The target was a C-type lectin domain-containing protein from Pleurodeles waltl.

Target sequence: MEGLKGYLCKDLNESICVMCPYNWMVFREGCYFISEELKSWTSSEEYCVSRQSHLLLIDDEEEMNFIEAKGTSKSFFWIGLQINGSRPEWTWLNGSTLQKDRIPTNIGEAVSSCASYNKKKMYSVKCNDTHKWICEKKAIQFSKRSFDSNQLSKDQF

Starting minibinder sequence: MKETIEKLIEALKKQDINEVYIYIFEMYEKSKKSKFLQKVLARLAKLLMGTEIIPLPSPDPDKPKVKFNSEPMIKLLEKVLKKIN

The two are predicted to dock like this:
């Protein structure tokens, strides 16, 4: 009984309720999907796009703490960080450039252009390797008043 | 918006929980200037929250199969389709 039912208005900050897809997890105003299957980086991003989402963009320590609490420490996960096209710099899918002190660690001998995540660290990996992945999207938000209102059933229909 | 609601009804009839969310999200993005549609979305969410979702066996854990009583949501949306003409 997870997903849609368990995450509406969980943070009783009384103003906002949120909704995420079935079996997706809620953190702040975001929805997160952690795969059980393995795919290439490109196939993983295509999966996320088909769910109106994108591969994870890591914002801060609290987000990483949330991800670690979901038992992700034993696996590598594709994230939305790559070296793409004409520029030799690591870039998030939203276009932001990665800071130098966060450059993924190369764990192989070949040139690698996709980023994988494990235990709060990022690793440079061949994009055709298969990993689990994490999708992220913004949650649907409702005002608590609109969610609790009986007015719709009487006045709108 | 009409097409989105029709697709949502079909997703509900098919019990395709991933498609249900996709079209609810599409309605959400298209309804920013309509208080009526925002209230419809909140009612849909409340109905989904109140409905028991029964997981069914699925060979792909990333493509869940479920069973739930979708009829209240379908009836709501059919009324909405009649009103927005």

All structures and binding outcomes described here were predicted by computation rather than measured.

## Round 1: Positions 40, 48, 49 and 66

The binder swaps Val40 to Leu, Leu48 to Ala, Met49 to Gln and Val66 to Ile scored far below the starting design, which remained the incumbent. Originally, Leu48 and Met49 in helix 3 lay against target Leu4 and Phe147, respectively. Val40 grazed target Leu152, and the loop residue Val66 met target Tyr22. The variant could not be placed reliably on the target, so its contacts were unknown. Shrinking Leu48 and making position 49 polar may have removed useful hydrophobic surface.

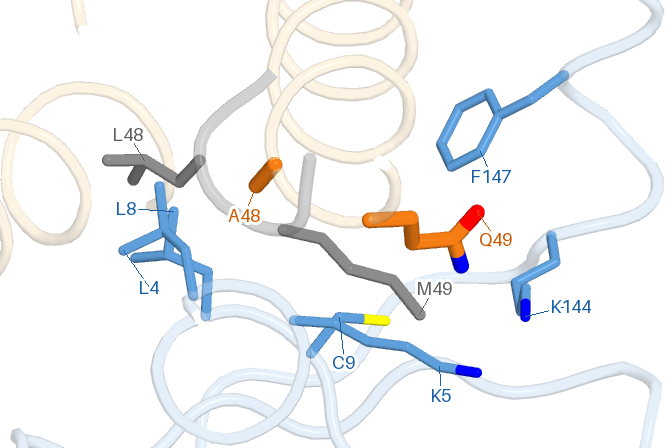
Binder Met49 to Gln and Leu48 to Ala near target Leu4 and Phe147, with old side chains gray, new ones orange and target residues blue. Dashes in these pictures mark polar contacts in a single prediction; the text counts only contacts that most of the models share.

## Round 2: Positions 21 and 64

Changing binder Tyr21 to Phe and Pro64 to Trp was favored by the calculation, and both swaps were kept. In helix 2, Tyr21 had hydrogen bonded to the backbone of target Met19. Lacking the hydroxyl, Phe21 lost that bond and left target Lys137 and Ile140, but stayed on Met19, Cys20 and Pro21 and reached Leu4 and Tyr22. Trp64 gave up the proline's contact with target Tyr22 and found no lasting replacement. A nonpolar ring suiting a largely nonpolar patch seemed the likelier source of the gain, though neither swap was tested alone.

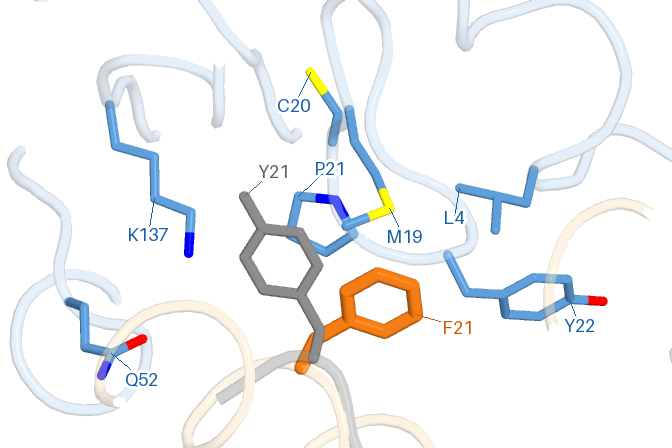
Binder Tyr21 to Phe beside target Met19, Cys20, Pro21 and Tyr22.

## Round 3: Positions 46 and 53

Together, binder Lys46 to Arg and Ile53 to Glu were predicted to diminish binding sharply and were discarded. Lys46 had rested on target Phe147 and Ile53 on target Tyr22, whereas neither replacement held a steady contact. Arginine preserved the positive charge, but glutamate put a carboxylate where a hydrocarbon had covered an aromatic ring, making it the stronger suspect.

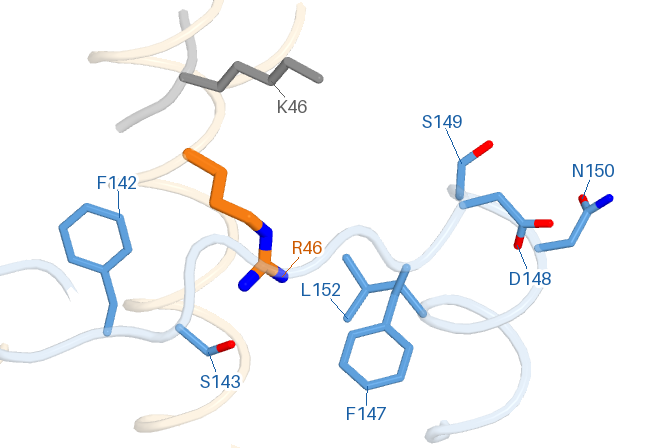
Binder Lys46 to Arg with target Phe147, Asp148 and Ser149.

## Round 4: Positions 22, 33, 42 and 55

A binder carrying Ile22 to Asp, Lys33 to Asn, Ala42 to Leu and Pro55 to Glu scored above the incumbent and replaced it. Asp22 in helix 2 formed a salt bridge with target Arg51 while keeping its backbone hydrogen bond to target Gln52. In helix 3, Ala42 had packed only against target Ser146, but the larger leucine also reached Phe142 and Phe147. In the binder's loops, Glu55 hydrogen bonded to target Tyr22, which the proline had merely brushed, and position 33 stayed out of contact. Charge pairing, fuller packing and the new hydrogen bond could each have contributed.

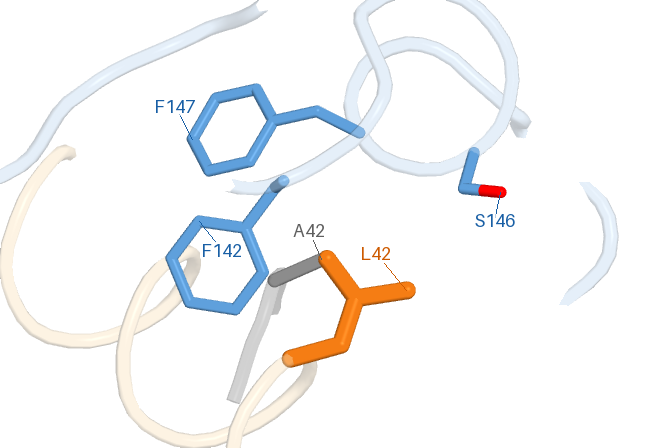
Binder Ala42 to Leu alongside target Phe142, Ser146 and Phe147.

## Round 5: Positions 42 and 66

The calculation disfavored binder Leu42 to Lys with Val66 to Ala, so the incumbent stood. Lys42 retained target Phe142 but lost Ser146 and Phe147, and Ala66 no longer reached target Tyr22. Both swaps reduced packing against aromatic rings, one by introducing a flexible, charged side chain and the other by removing bulk. Either could have accounted for the decline.

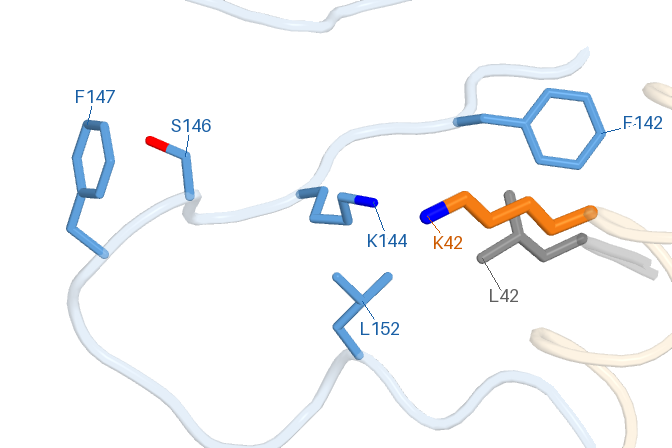
Binder Leu42 to Lys near target Phe142, Ser146 and Phe147.

## Round 6: Positions 21 and 53

Binder Phe21 to Ala and Ile53 to Thr were strongly disfavored by the calculation and were dropped. In the incumbent, Phe21 spanned the target stretch from Met19 to Tyr22, and Ile53 also leaned on that tyrosine. No dependable bound arrangement emerged for the variant. Removing the ring while making position 53 smaller and more polar probably left too little nonpolar surface to cover this patch.

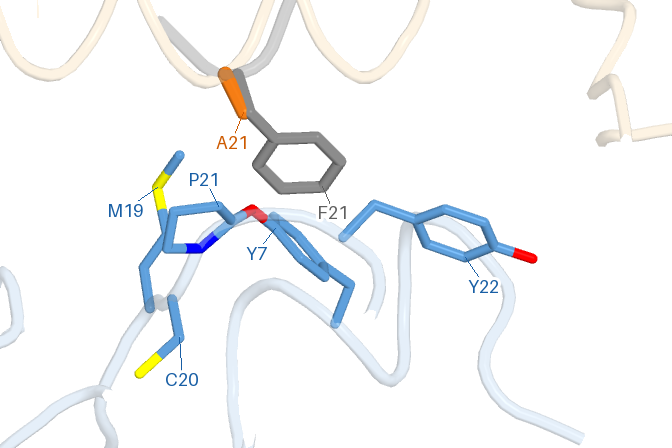
Binder Phe21 to Ala with target Met19, Cys20, Pro21 and Tyr22.

## Round 7: Positions 25, 40, 43 and 46

With Phe25 to Glu, Val40 to Tyr, Arg43 to Leu and Lys46 to Tyr, the binder scored far below the incumbent, and no swap was retained. Phe25 had contacted target Cys20, Pro21, Lys137, Ala139 and Ile140. Glu25 made a salt bridge to that lysine but otherwise kept only Ile140. Tyr46 lost the lysine's packing on target Phe147 and its hydrogen bonds to the target backbone, and binder Asp22 parted from target Arg51. Tyr40 remained on target Phe157, while Leu43 moved from there to Phe147 and Leu152. The new charge pair apparently could not offset such widespread losses.

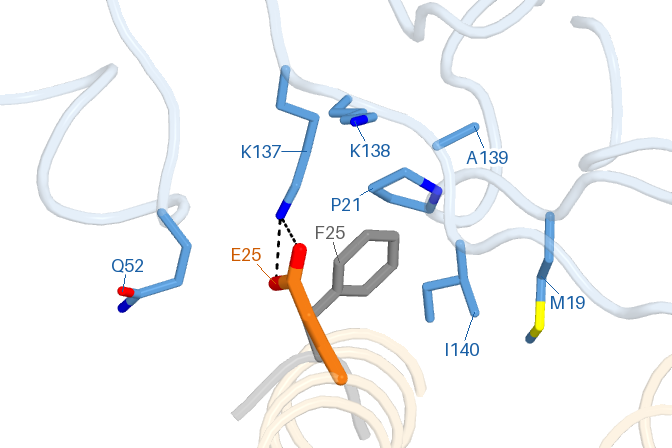
Binder Phe25 to Glu among target Pro21, Lys137, Ala139 and Ile140.

## Round 8: Positions 18 and 83

Swapping binder Asn18 to Gln and Lys83 to Asn was predicted to diminish binding, leaving the incumbent in place. Either amide at position 18 lay against target Arg51. In helix 4, however, the shorter Asn83 lost the lysine's hydrogen bond to the backbone of target Gln156 and only skimmed Phe157. Reduced reach was a plausible cause, although the paired swaps left this uncertain.

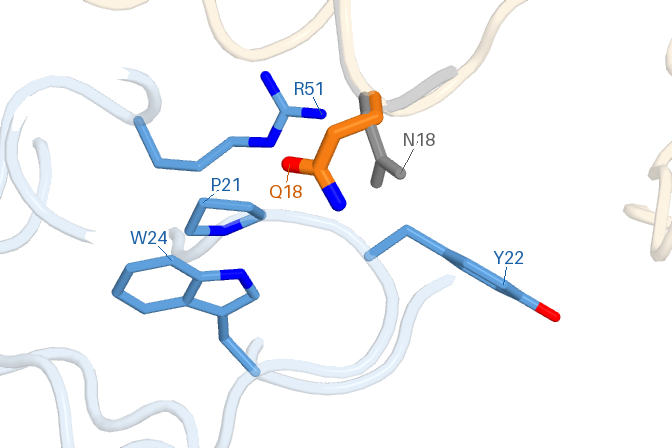
Binder Asn18 to Gln near target Arg51, Pro21 and Tyr22.

## Round 9: Positions 26 and 64

The calculation favored binder Glu26 to Arg with Trp64 to Pro, and this design became the incumbent. Glu26 in helix 2 had scarcely reached target Gln52, whereas the longer arginine packed against it. Restoring Pro64 recovered the contact with target Tyr22, and nearby binder Pro61 and Asp62 gained contacts with target Glu36 and Phe33, respectively. Proline may have helped shape the loop to fit, even though binder Asp60 again approached the like-charged target Glu37. The result suggested that Trp64 had been a passenger in round 2.

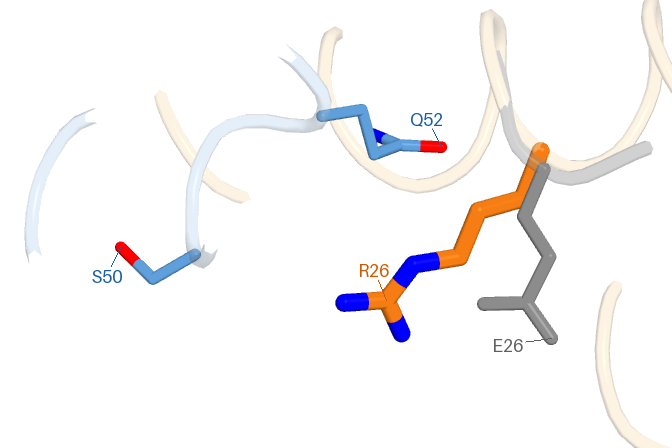
Binder Glu26 to Arg beside target Ser50 and Gln52.

## Round 10: Positions 39 and 46

Binder Lys39 to Arg and Lys46 to Arg scored about level with the incumbent and were not adopted. Position 39 stayed at the fringe of the interface. Arg46, like the lysine, rested on target Phe147 and hydrogen bonded to its backbone. This tolerance pointed further toward Glu53 as the problem in round 3, although the surrounding design had since changed.

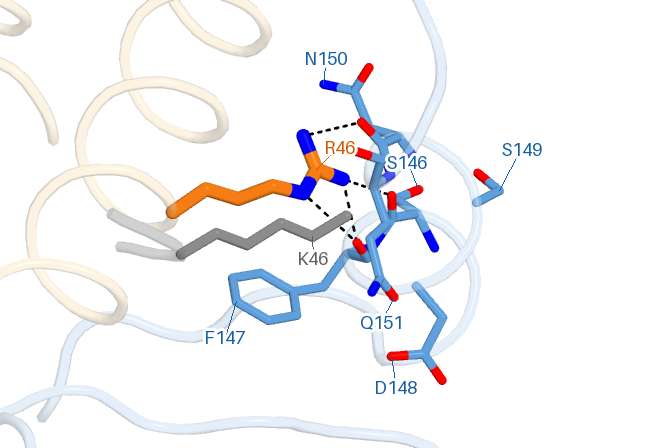
Binder Lys46 to Arg alongside target Ser146, Phe147 and Ser149.

## Round 11: Positions 24, 25, 76 and 79

The binder combination of Ile24 to Thr, Phe25 to Tyr, Leu76 to Ala and Lys79 to Glu scored below the incumbent and was set aside. Tyr25 hydrogen bonded to the backbone of target Lys138 and reached Gln52, but relinquished Cys20, Pro21 and Ala139. The other new side chains made only glancing contact, and binder Lys83 lost its bond to target Gln156. As in round 7, a polar interaction at position 25 may have been a poor exchange for nonpolar packing, though the other swaps could have mattered.

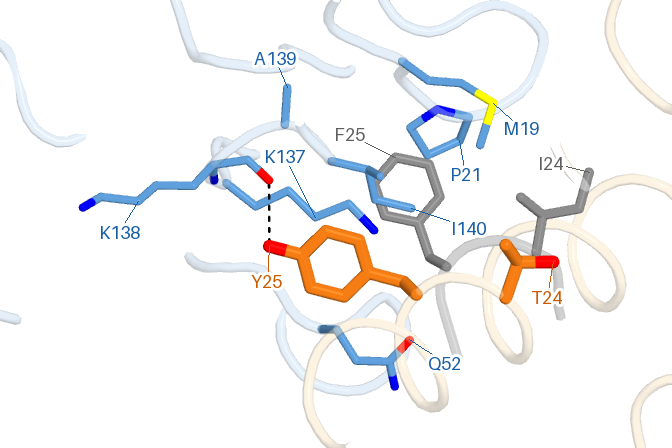
Binder Phe25 to Tyr and Ile24 to Thr with target Met19, Lys137, Lys138 and Ile140.

## Round 12: Positions 60 and 76

Predicted binding was essentially unchanged by binder Asp60 to Glu and Leu76 to Ala, so neither was kept. Asp60 had sat close to the negative charge of target Glu37, which Glu60 only grazed, but any relief of repulsion brought no evident benefit. Neither residue at position 76 engaged the target steadily, and the neutral result made Ala76 a less likely cause of the previous decline.

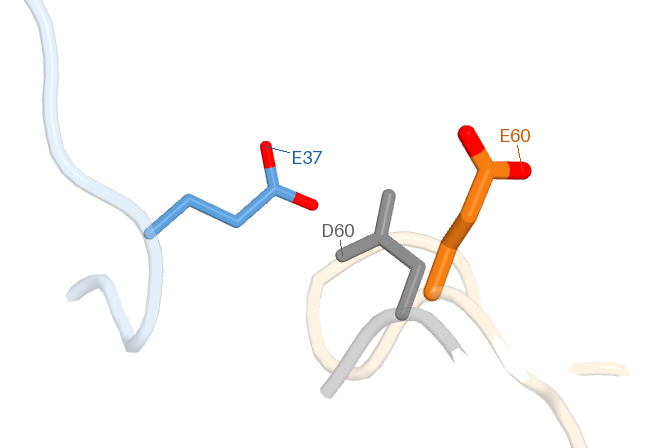
Binder Asp60 to Glu near target Glu37.

## Round 13: Positions 43 and 79

The calculation was indifferent to binder Arg43 to Ile with Lys79 to Tyr, and the incumbent stayed. Isoleucine took over the arginine's packing against target Leu152, suggesting that this contact needed no charge. Tyr79 also reached that leucine, whereas Lys79 had lacked a steady partner. Binder Lys83 lost its hydrogen bond to target Gln156, so the changes may have cancelled or simply mattered little.

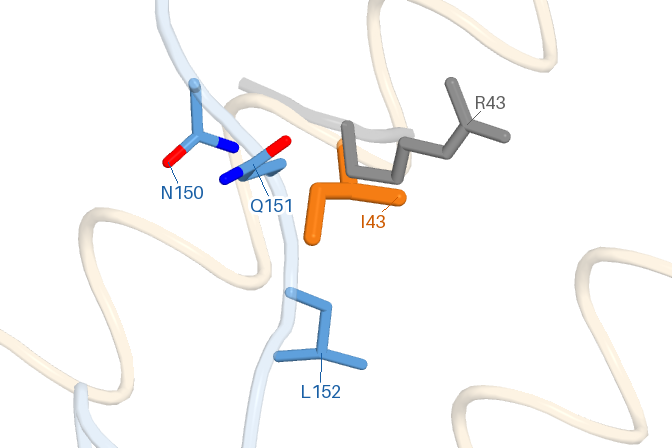
Binder Arg43 to Ile beside target Asn150, Gln151 and Leu152.

## Round 14: Positions 39 and 53

Binder Lys39 to Gln and Ile53 to Leu were neither favored nor disfavored by the calculation and were not carried forward. Gln39 settled against target Leu152, which the lysine had only brushed. Leu53 preserved the contact with target Tyr22 and added Leu4, consistent with this position accepting either of the similar aliphatic side chains. The contacts did not explain why the extra packing brought no gain.

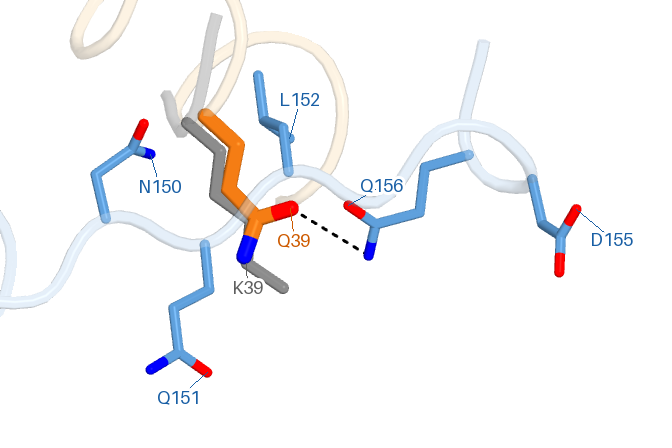
Binder Lys39 to Gln with target Leu152, Asp155 and Gln156.

## Round 15: Positions 36 and 55

Changing binder Phe36 to Val and Glu55 to Ala left predicted binding about the same, and the incumbent was retained. Position 36 had no persistent target contact with either side chain. Glu55 by now only skimmed target Tyr22 and Asn23, and alanine still brushed the tyrosine. The glutamate's hydrogen bond from round 4 therefore appeared dispensable.

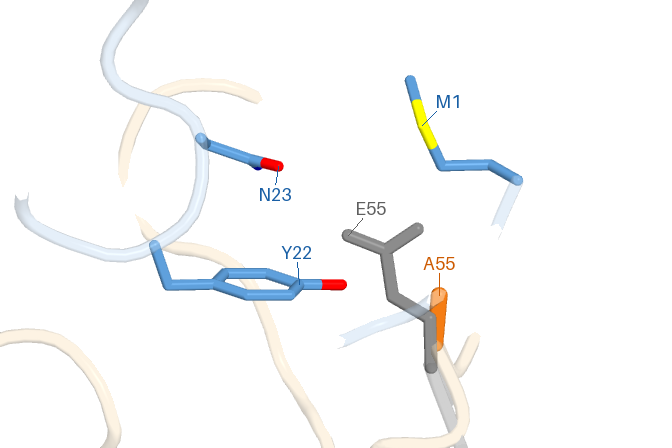
Binder Glu55 to Ala near target Met1, Tyr22 and Asn23.

## The resulting design

The incumbent from round 9 was the best design overall. It scored far above the start, and its interface was predicted with confidence. It carried Tyr21 to Phe, Ile22 to Asp, Glu26 to Arg, Lys33 to Asn, Ala42 to Leu and Pro55 to Glu, with position 64 back at proline.

Final sequence: MKETIEKLIEALKKQDINEVFDYIFRMYEKSKNSKFLQKVLLRLAKLLMGTEIIELPSPDPDKPKVKFNSEPMIKLLEKVLKKIN

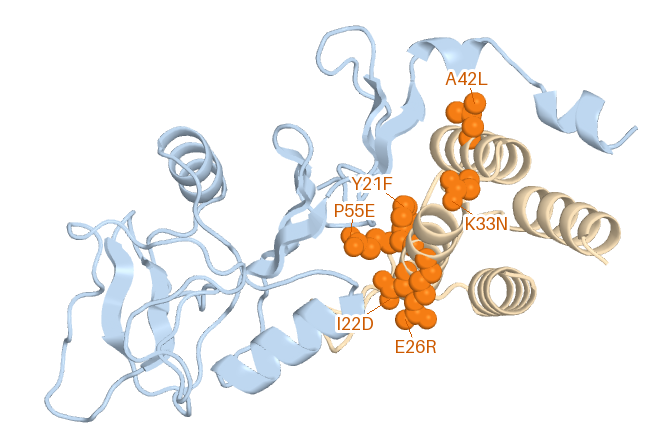
The final complex, with the target pale blue, the binder pale orange and side chains that differ from the start as orange spheres.

## What the predictions favored

The predictions favored nonpolar coverage of the target's exposed hydrophobic patches, although grouped swaps made each residue's role an inference. In binder helix 2, this meant phenylalanine at 21 over target Met19 to Tyr22, and at 25 between target Pro21 and Ile140. In helix 3, it meant leucine at 42 against target Phe142 and Phe147. Target Tyr22 was best served by a binder loop with isoleucine or leucine at 53, proline at 64 and valine at 66.

The favored polar residues complemented this packing: binder Asp22 paired with target Arg51, binder Arg26 lay against target Gln52, and lysine or arginine at 46 reached the backbone of target Phe147. Binder positions 36, 39, 43, 55, 60, 76 and 79 each tolerated a substitution without predicted benefit.

The changes to avoid, judging from the disfavored designs, were shrinking the binder's hydrophobic side chains at 21 or 66 and adding charge or polarity at 25, 42 or 53, even when the exchange offered a new salt bridge or hydrogen bond.